# Antibody Fv variants against a HicB-like antitoxin

The target was a HicB-like antitoxin of toxin-antitoxin system domain-containing protein.

Target sequence (residues cited without a prefix): MMDISVRVEIFKEGDAYVALSPELNVSSFGETVDEAKKSLKEAVGAFIEECETMGTLEEVLEESGFSKINNSWESRKPIIEENLALAV

Starting Fv (H: for heavy and L: for light, each numbered sequentially): VH: QVQLVQSGAEVKKPGASVKVSCKASGYRFTYYTMHWVRQAPGQGLEWMGYIQPAIDATSYHQNFKDRVTMTRDTSISTAYMELSRLRSDDTAVYYCARGLEPYGPSSGMDIWGQGTTVTVSS VL: DIVMSQSPSSLSASVGDRVTITCKSSQSLLSLVFNRNLLAWYQQKPGKSPKLLIYWASTLESGVPDRFSGSGSGTDFTLTISSLQPEDFATYYCQQLFLPRTFGQGTKLEIK

Here is the predicted structure of the unmutated complex.
């Protein structure tokens, strides 16, 4: 069984939480952070199933910035995330 | 063909409960949200809440939160809305409608059931 | 709740007319996460279920005639029917797509 590890970003919009996989451009919603993450897992699963049906899964993962390591797929992580302040 | 087929009309007395069913066909039931919307006679549309069938998660509008329960049975692709402690002003047509939230930003409700008339009279 | 106000409440028009319906929200509908205005428009004929026309303020739903268009951003939105057809006489609703969702009160479009 192959594992796929996705990076998740969580935002609050209105009364809901939005969970987003930036690399796959898949999102979902929940009333709590945990619900949003659980929903995102299902949405990513659906996306992957569609890619498998089309025979494009490995190509899509590579183009989305995933690497295959020991029969698992992982998204690349930034080395540094910083804010640069600009006076304009 | 994608469609939502709702249960038949109901006549209830005040204080009773009603449970409306919505059977989905032609699409992957757990890939989409299911919303419930009602419309009183001669009035506009009122959003009641939704369910995410894959994870059995719900969000209710606060006007209904104390009285509504939304459930589903994924084995038969069917969503349910139960409204308790009915009042005469709950007389309305109740719709189920599919949402696209699992993919991308929130969008509208693209597929609607035919509606279920619930009449509450004393 | 985000309050949605439609204008006018009703109007009469003739086949071939250009019709404009407006919808105003009590707060901005721009999602900063998605950079889209989370607003939809629906058409409803008597005795029928609503039909989605437009989502994300300006994206036309598949199968909807291109005489329908949506515009606006932030708090002010417009539905336009460029040349009214007999089948367009209906009630139109806007809806904001944050949670909890809310509809405008509707605009009834009648034949003159």
């Amino acid at each position: 069984m192959m594992d796929i590890s996705v990076r998740v970003e969580i935002f609050k919009e209105g009364d809901a939480y939005v969970a987003l996989s930036p690399e796959l451009n898949v999102s979902s919603f929940g009333e709590t952070v945990d619900e949003a993450k659980k929903s995102l897992k299902e949405a990513v699963g659906a996306f992957i199933e569609e890619c498998e049906t089309m025979g494009t899964l490995e190509e899509v993962l590579e183009e989305s910035g995933f690497s295959k390591i020991n029969n698992s797929w992982e998204s690349r992580k930034p080395i540094i995330e910083e804010n640069l302040a600009l006076a304009v | 063909q994608v469609q939502l087929v709702q249960s038949g009309a109901e006549v209830k007395k005040p204080g009773a409960s009603v449970k409306v069913s919505c059977k989905a066909s032609g699409y992957r039931f757990t890939y989409y949200t299911m919303h419930w919307v009602r419309q009183a006679p001669g009035q506009g549309l009122e959003w009641m809440g939704y369910i995410q069938p894959a994870i059995d998660a719900t969000s209710y509008h606060q006007n209904f939160k104390d009285r509504v329960t939304m459930t589903r049975d994924t084995s038969i692709s069917t969503a349910y809305m139960e409204l308790s402690r009915l009042r005469s002003d709950d007389t309305a047509v109740y719709y189920c409608a599919r949402g696209l939230e699992p993919y991308g930003p929130s969008s509208g409700m693209d597929i609607w059931g035919q509606g279920t008339t619930v009449t509450v009279s004393s | 709740d985000i309050v949605m106000s439609q204008s006018p409440s009703s109007l009469s028009a003739s086949v071939g007319d250009r019709v404009t319906i407006t919808c105003k929200s009590s707060q901005s509908l721009l999602s900063l996460v998605f950079n889209r205005n989370l607003l939809a428009w629906y058409q409803q004929k008597p005795g029928k279920s609503p039909k989605l026309l437009i989502y994300w303020a300006s994206t036309l739903e598949s199968g909807v005639p291109d005489r329908f268009s949506g515009s606006g951003s932030g708090t002010d939105f417009t539905l336009t029917i460029s040349s009214l057809q007999p089948e367009d006489f209906a009630t139109y609703y806007c809806q904001q797509l944050f949670l909890p969702r809310t509809f405008g009160q509707g605009t009834k479009l009648e034949i003159k």

All structures and binding outcomes here were predicted by computation rather than measured.

## CDR-H2 and CDR-H3

As a result of H:A54G, predicted affinity decreased from that of the starting Fv, which remained the baseline. H:Ala54 in CDR-H2 had rested against Glu42 on the target's helical face, and the glycine variant could not be placed reliably. Removing the methyl group may have cost that packing and loosened the loop.

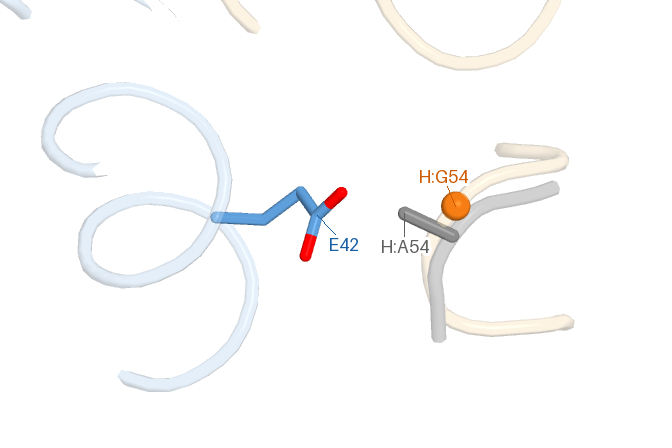
H:A54G near Glu42, with the old side chain in gray, the new one in orange and target residues in blue. These views use one predicted model apiece and draw its polar contacts as dashes; a bond that most other predictions lack is treated as absent in the text.

Against the baseline, H:S106F was predicted to win on binding by a wide margin. H:Ser106 in CDR-H3 had only grazed Phe29, whereas the phenylalanine lay on the strand residues Ala16 and Val18. Covering this nonpolar patch probably drove the gain. Elsewhere, H:Thr33 and H:Pro105 replaced H:Glu101 against Phe29, H:Tyr103 reached Ala43, and H:Gly104 lost its backbone hydrogen bond to Ser27. This variant became the baseline.

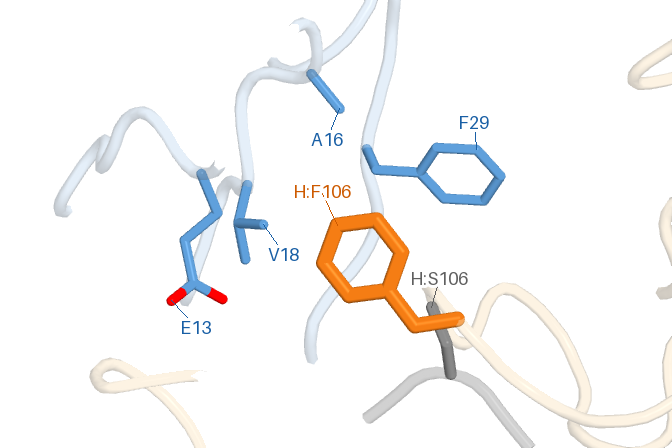
H:S106F with Glu13, Ala16, Val18 and Phe29.

## CDR-L3 and the helical face

The mutation set H:A57K, L:L99Y and L:P100R was predicted to underperform the baseline badly and was dropped. H:Ala57 had packed against Glu35, while in CDR-L3, L:Leu99 had brushed Asp15, Ala16 and Phe29, and L:Pro100 had skimmed Asp15. No dependable pose emerged. The larger side chains may have crowded the interface despite bringing positive charge near acidic residues, but no single mutation could be blamed.

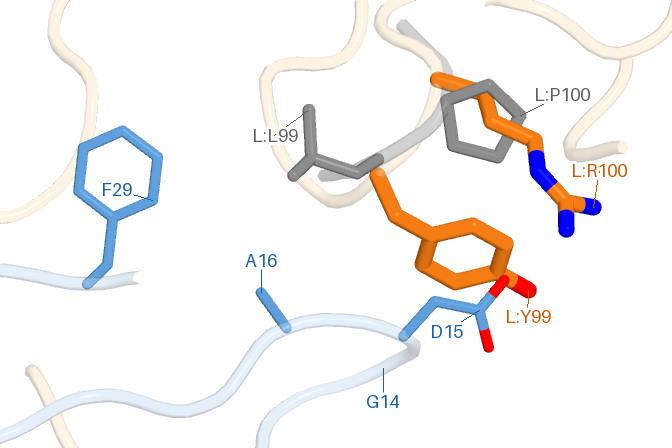
L:L99Y and L:P100R laid onto the earlier pose, with Gly14, Asp15, Ala16 and Phe29.

For the H:I55L variant, predicted affinity declined sharply, so isoleucine stayed. H:Ile55 in CDR-H2 had sat against Lys38 and Ser39, and with leucine the binding geometry became uncertain. The two side chains share size and hydrophobicity but branch at different carbons, which suggested that shape mattered here.

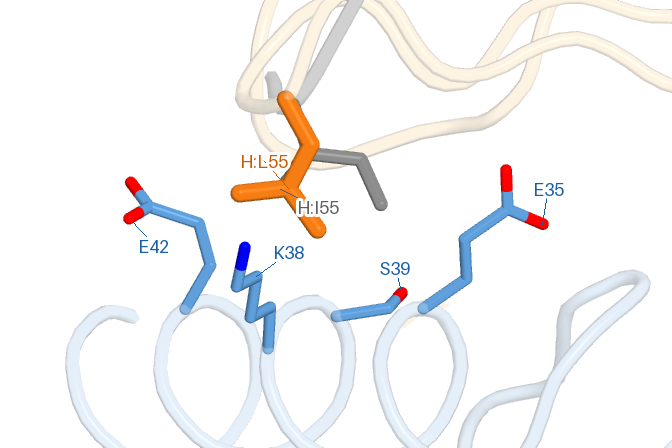
H:I55L with Glu35, Lys38, Ser39 and Glu42.

With H:Y103F, computed affinity increased, and the mutation was carried forward. H:Tyr103 in CDR-H3 had packed against Glu42 and Ala43 and hydrogen-bonded to Ser28 through its backbone. Phenylalanine kept all of this and also reached Ala46. Without the hydroxyl, the ring probably suited this alanine-lined surface better.

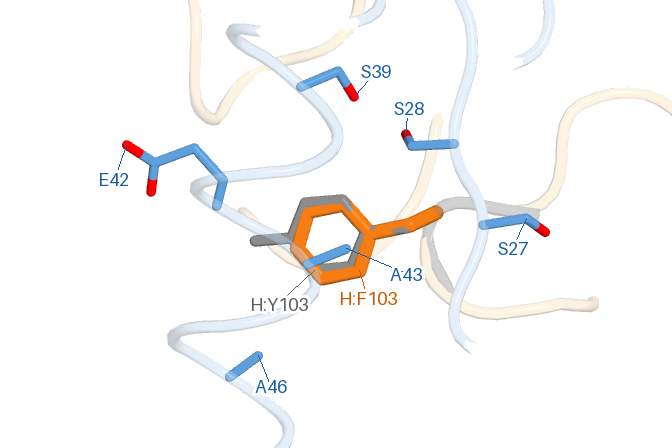
H:Y103F with Ser28, Glu42, Ala43 and Ala46.

Against the baseline, H:Q52W was expected to lose heavily on binding and was not kept. H:Gln52 in CDR-H2 had leaned on Phe29 and formed hydrogen bonds to the Phe29 backbone and to Ser39. The tryptophan variant had no trustworthy pose. A rigid indole was probably too bulky for this polar site.

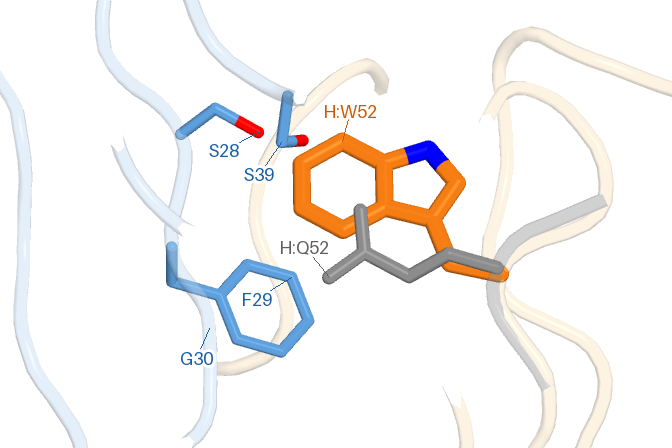
H:Q52W laid onto the earlier pose, with Ser28, Phe29, Gly30 and Ser39.

H:I55W fell far short of the baseline in predicted binding and was set aside. Tryptophan retained the packing of H:Ile55 on Lys38 and Ser39 and added Glu42, but H:Gln52 lost its hydrogen bonds and its packing on Phe29. The large ring seemed to gain its own contact at the expense of a more useful neighbor.

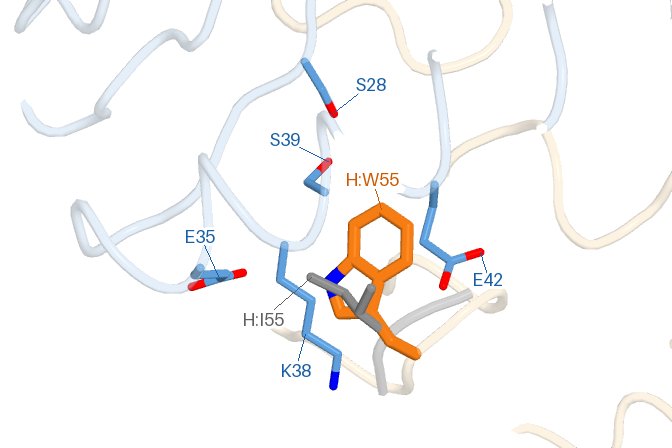
H:I55W with Glu35, Lys38, Ser39 and Glu42.

For the variant combining H:Q52K, H:G108P and L:P100N, modeled affinity improved, and all three mutations entered the baseline. H:Lys52 preserved the glutamine's contacts, packed against Ser39 and formed a salt bridge with Glu35. L:Asn100 made a backbone hydrogen bond to Asp15, which proline had scarcely reached. Neither H:Gly108 nor H:Pro108 in CDR-H3 touched the target consistently.

Around them, H:Tyr50 gained a hydrogen bond to Glu35 and H:Pro105 spread onto Ser27 and Ser28, while H:Thr33 left Phe29 and H:Ser59 lost its hydrogen bond to Glu31. The new charge pair was a plausible contributor, but this variant alone could not divide the credit.

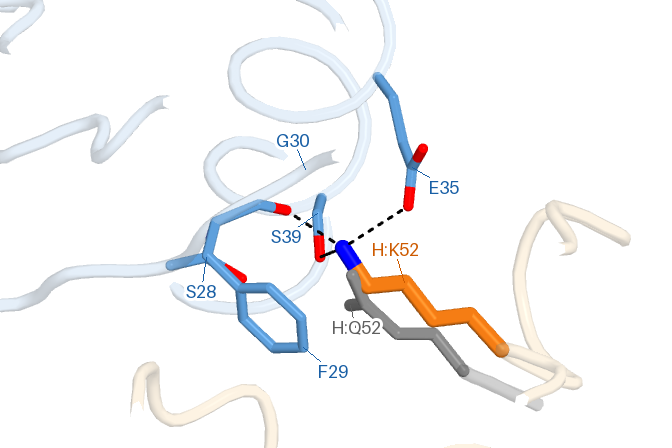
H:Q52K with Phe29, Glu35 and Ser39.

## CDR-L1 and the heavy-chain loops

After L:F34K, predicted affinity held about level, and the baseline was unchanged. L:Phe34 in CDR-L1 had covered Val18 and Ser27. Lysine found no lasting partner, but L:Val33 picked up contact with Val18, perhaps compensating for the missing ring.

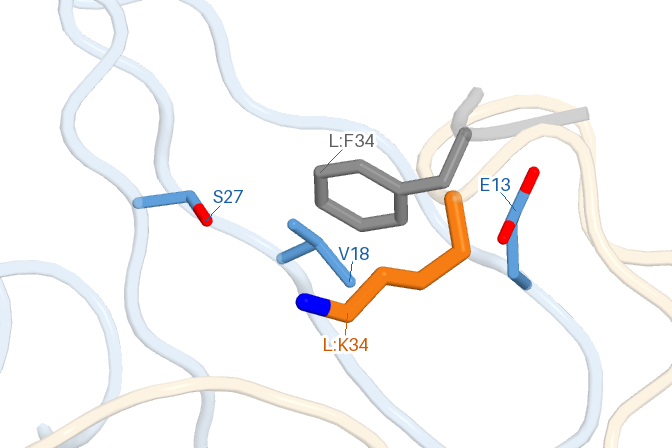
L:F34K with Glu13, Val18 and Ser27.

Against the baseline, H:I55L with H:F103D and H:F106Q was predicted to lose by a wide margin and was discarded. H:Leu55 here matched the isoleucine's packing on Lys38, Ser39 and Glu42. H:Asp103, however, gave up the helical contacts and the bond to Ser28, and only grazed Ser27. H:Gln106 merely brushed Ala16, Val18 and Phe29, where the ring had packed against Glu13, Ala16 and Val18. Polar side chains probably suited these patches poorly, although leucine had also been unfavorable alone.

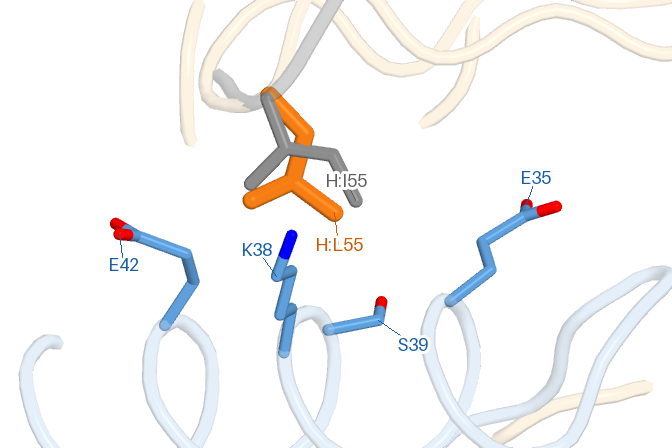
H:I55L with Glu35, Lys38, Ser39 and Glu42.

The set H:R28G, H:Y50L and L:F34R greatly underperformed the baseline in computed binding and was not adopted. Glycine removed the salt bridge from H:Arg28 in CDR-H1 to Glu49. H:Leu50 in CDR-H2 still met Phe29 but lacked the tyrosine's hydrogen bond to Glu35, and L:Arg34 traded packing on Val18 and Ser27 for a hydrogen bond to Ser27. H:Lys52 also let go of Ser39, though H:Thr33 regained Phe29 and H:Ser59 its bond to Glu31. Disturbing the polar network around Glu35 and Ser39 was one possible cause, but the mutations were not separated.

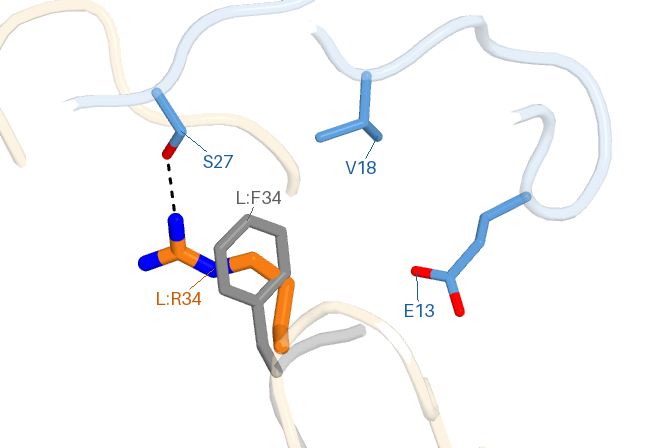
L:F34R with Glu13, Val18 and Ser27.

## The loops around Phe29

For the H:K52Q variant, predicted affinity declined steeply, and lysine was retained. H:Lys52 had linked Phe29, Ser39 and Glu35, and restoring glutamine left the pose unresolved. This isolated the lysine's importance in this baseline, plausibly through a salt bridge that a neutral amide cannot form. Glutamine had been well seated in earlier designs, so its effect seemed to depend on the accompanying mutations.

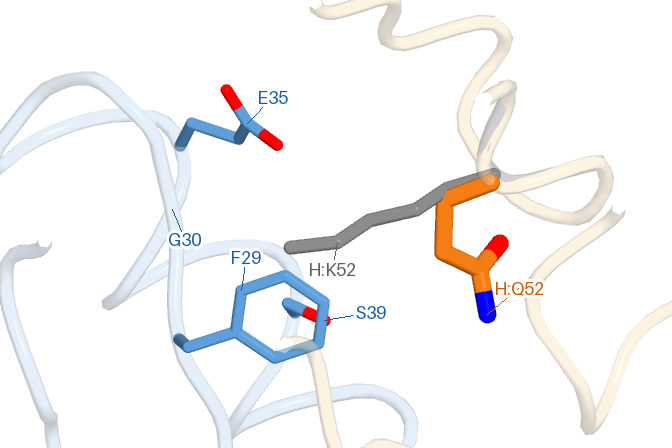
H:K52Q laid onto the earlier pose, with Phe29, Gly30, Glu35 and Ser39.

As a result of L:L99V, modeled affinity decreased, so leucine stayed. In this baseline, L:Leu99 packed against Asp15, Ala16, Phe29 and Glu31, with a backbone hydrogen bond to Asp15. Valine packed only against Gly14 and Asp15 and was probably too short to span the site. Among other shifts, L:Phe98 gained a backbone hydrogen bond with Asp15, while H:Tyr50 lost its bond to Glu35 and H:Pro105 left Ser27.

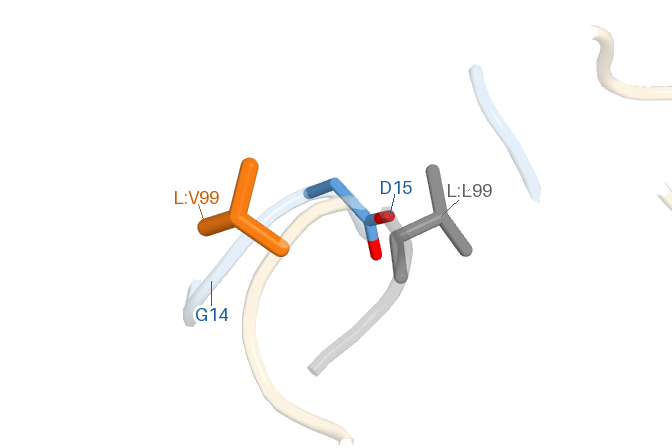
L:L99V with Gly14 and Asp15, the old binder laid onto the new pose.

Together, H:K52Q, H:F103Y and L:L99F were predicted to trail the baseline by a long way, and none was kept. The replaced residues had held Glu35, Ala46 and Asp15, respectively, among other partners, but the new pose was too uncertain to show what survived. Both heavy-chain mutations restored residues that had fared worse in single comparisons, so the effect of L:Phe99 remained unknown.

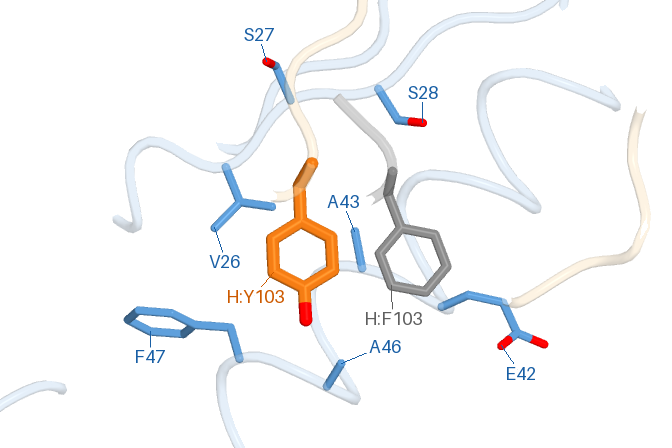
H:F103Y with Ser28, Glu42, Ala43, Ala46 and Phe47.

## CDR-H3, CDR-L1 and CDR-H1

For the variant with H:F103S, L:V33N and L:F34L, expected affinity declined greatly, and the baseline stood. H:Ser103 kept only Ala43 among the ring's partners. L:Asn33 preserved the valine's contacts with Phe11 and Glu13 and added a hydrogen bond to Glu13, but L:Leu32 lost its own backbone bond there. L:Leu34 hardly reached Val18 and Ser27. Since losing the L:Phe34 ring had been tolerated before, losing H:Phe103 was the likelier cause, though it was not tested alone.

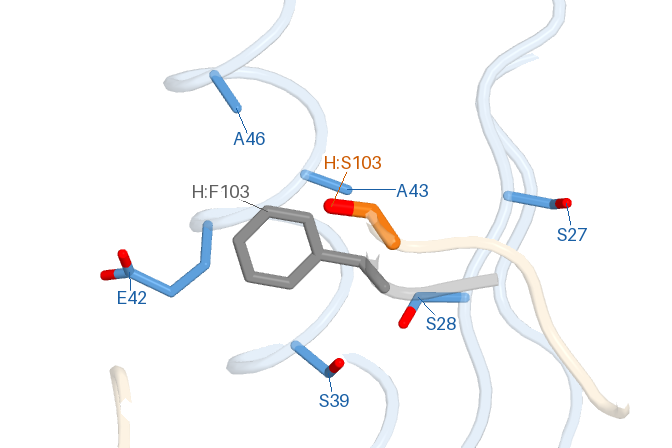
H:F103S with Ser28, Glu42, Ala43 and Ala46.

Against the baseline, H:R28H roughly tied in predicted binding, and arginine was kept. The salt bridge from H:Arg28 to Glu49 disappeared, and histidine made no persistent contact in its place. The charge pair apparently contributed little, as often happens when water competes for both partners.

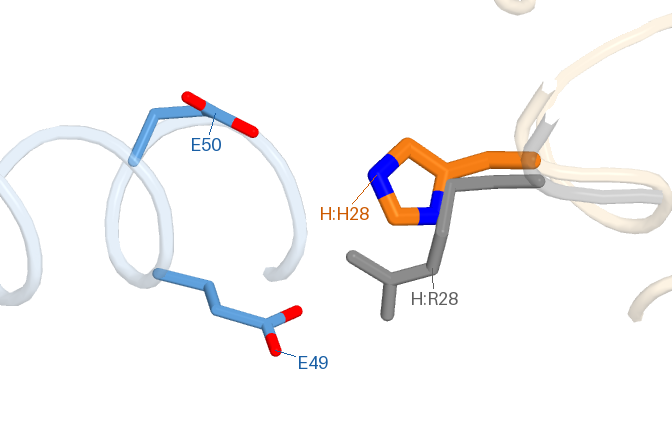
H:R28H with Glu49 and Glu50.

## The whole interface

The best design carried H:Q52K, H:Y103F, H:S106F, H:G108P and L:P100N. It had a confidently modeled interface and was predicted to bind far better than the starting Fv.

Final sequence: VH: QVQLVQSGAEVKKPGASVKVSCKASGYRFTYYTMHWVRQAPGQGLEWMGYIKPAIDATSYHQNFKDRVTMTRDTSISTAYMELSRLRSDDTAVYYCARGLEPFGPFSPMDIWGQGTTVTVSS VL: DIVMSQSPSSLSASVGDRVTITCKSSQSLLSLVFNRNLLAWYQQKPGKSPKLLIYWASTLESGVPDRFSGSGSGTDFTLTISSLQPEDFATYYCQQLFLNRTFGQGTKLEIK

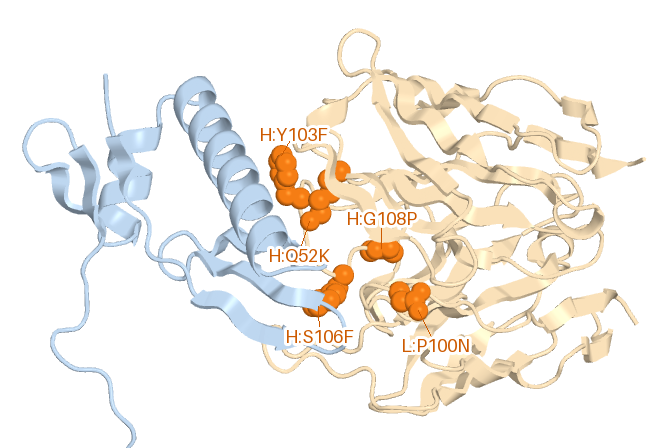
The final complex, with the target in pale blue, the binder in pale orange and side chains that differ from the start as orange spheres.

The predictions favored aromatic packing from CDR-H3, with H:Phe103 against Glu42, Ala43 and Ala46, and H:Phe106 over Glu13, Ala16 and Val18. In CDR-H2 they favored the slender, positive H:Lys52 reaching Phe29, Glu35 and Ser39, probably supported by H:Tyr50, along with small H:Ala54 and β-branched H:Ile55 on the helical face. On the light chain, L:Leu99 offered more reach than valine, and L:Ser31, L:Leu32 and L:Val33 held Glu13. H:Arg28 and L:Phe34 appeared more forgiving, tolerating histidine and lysine, respectively.

The predictions argued against tryptophan in place of H:Lys52 or H:Ile55, leucine for H:Ile55, glycine for H:Ala54, and neutralizing H:Lys52 to glutamine. On the less direct evidence of combined mutations, they also disfavored small or polar replacements for the CDR-H3 phenylalanines.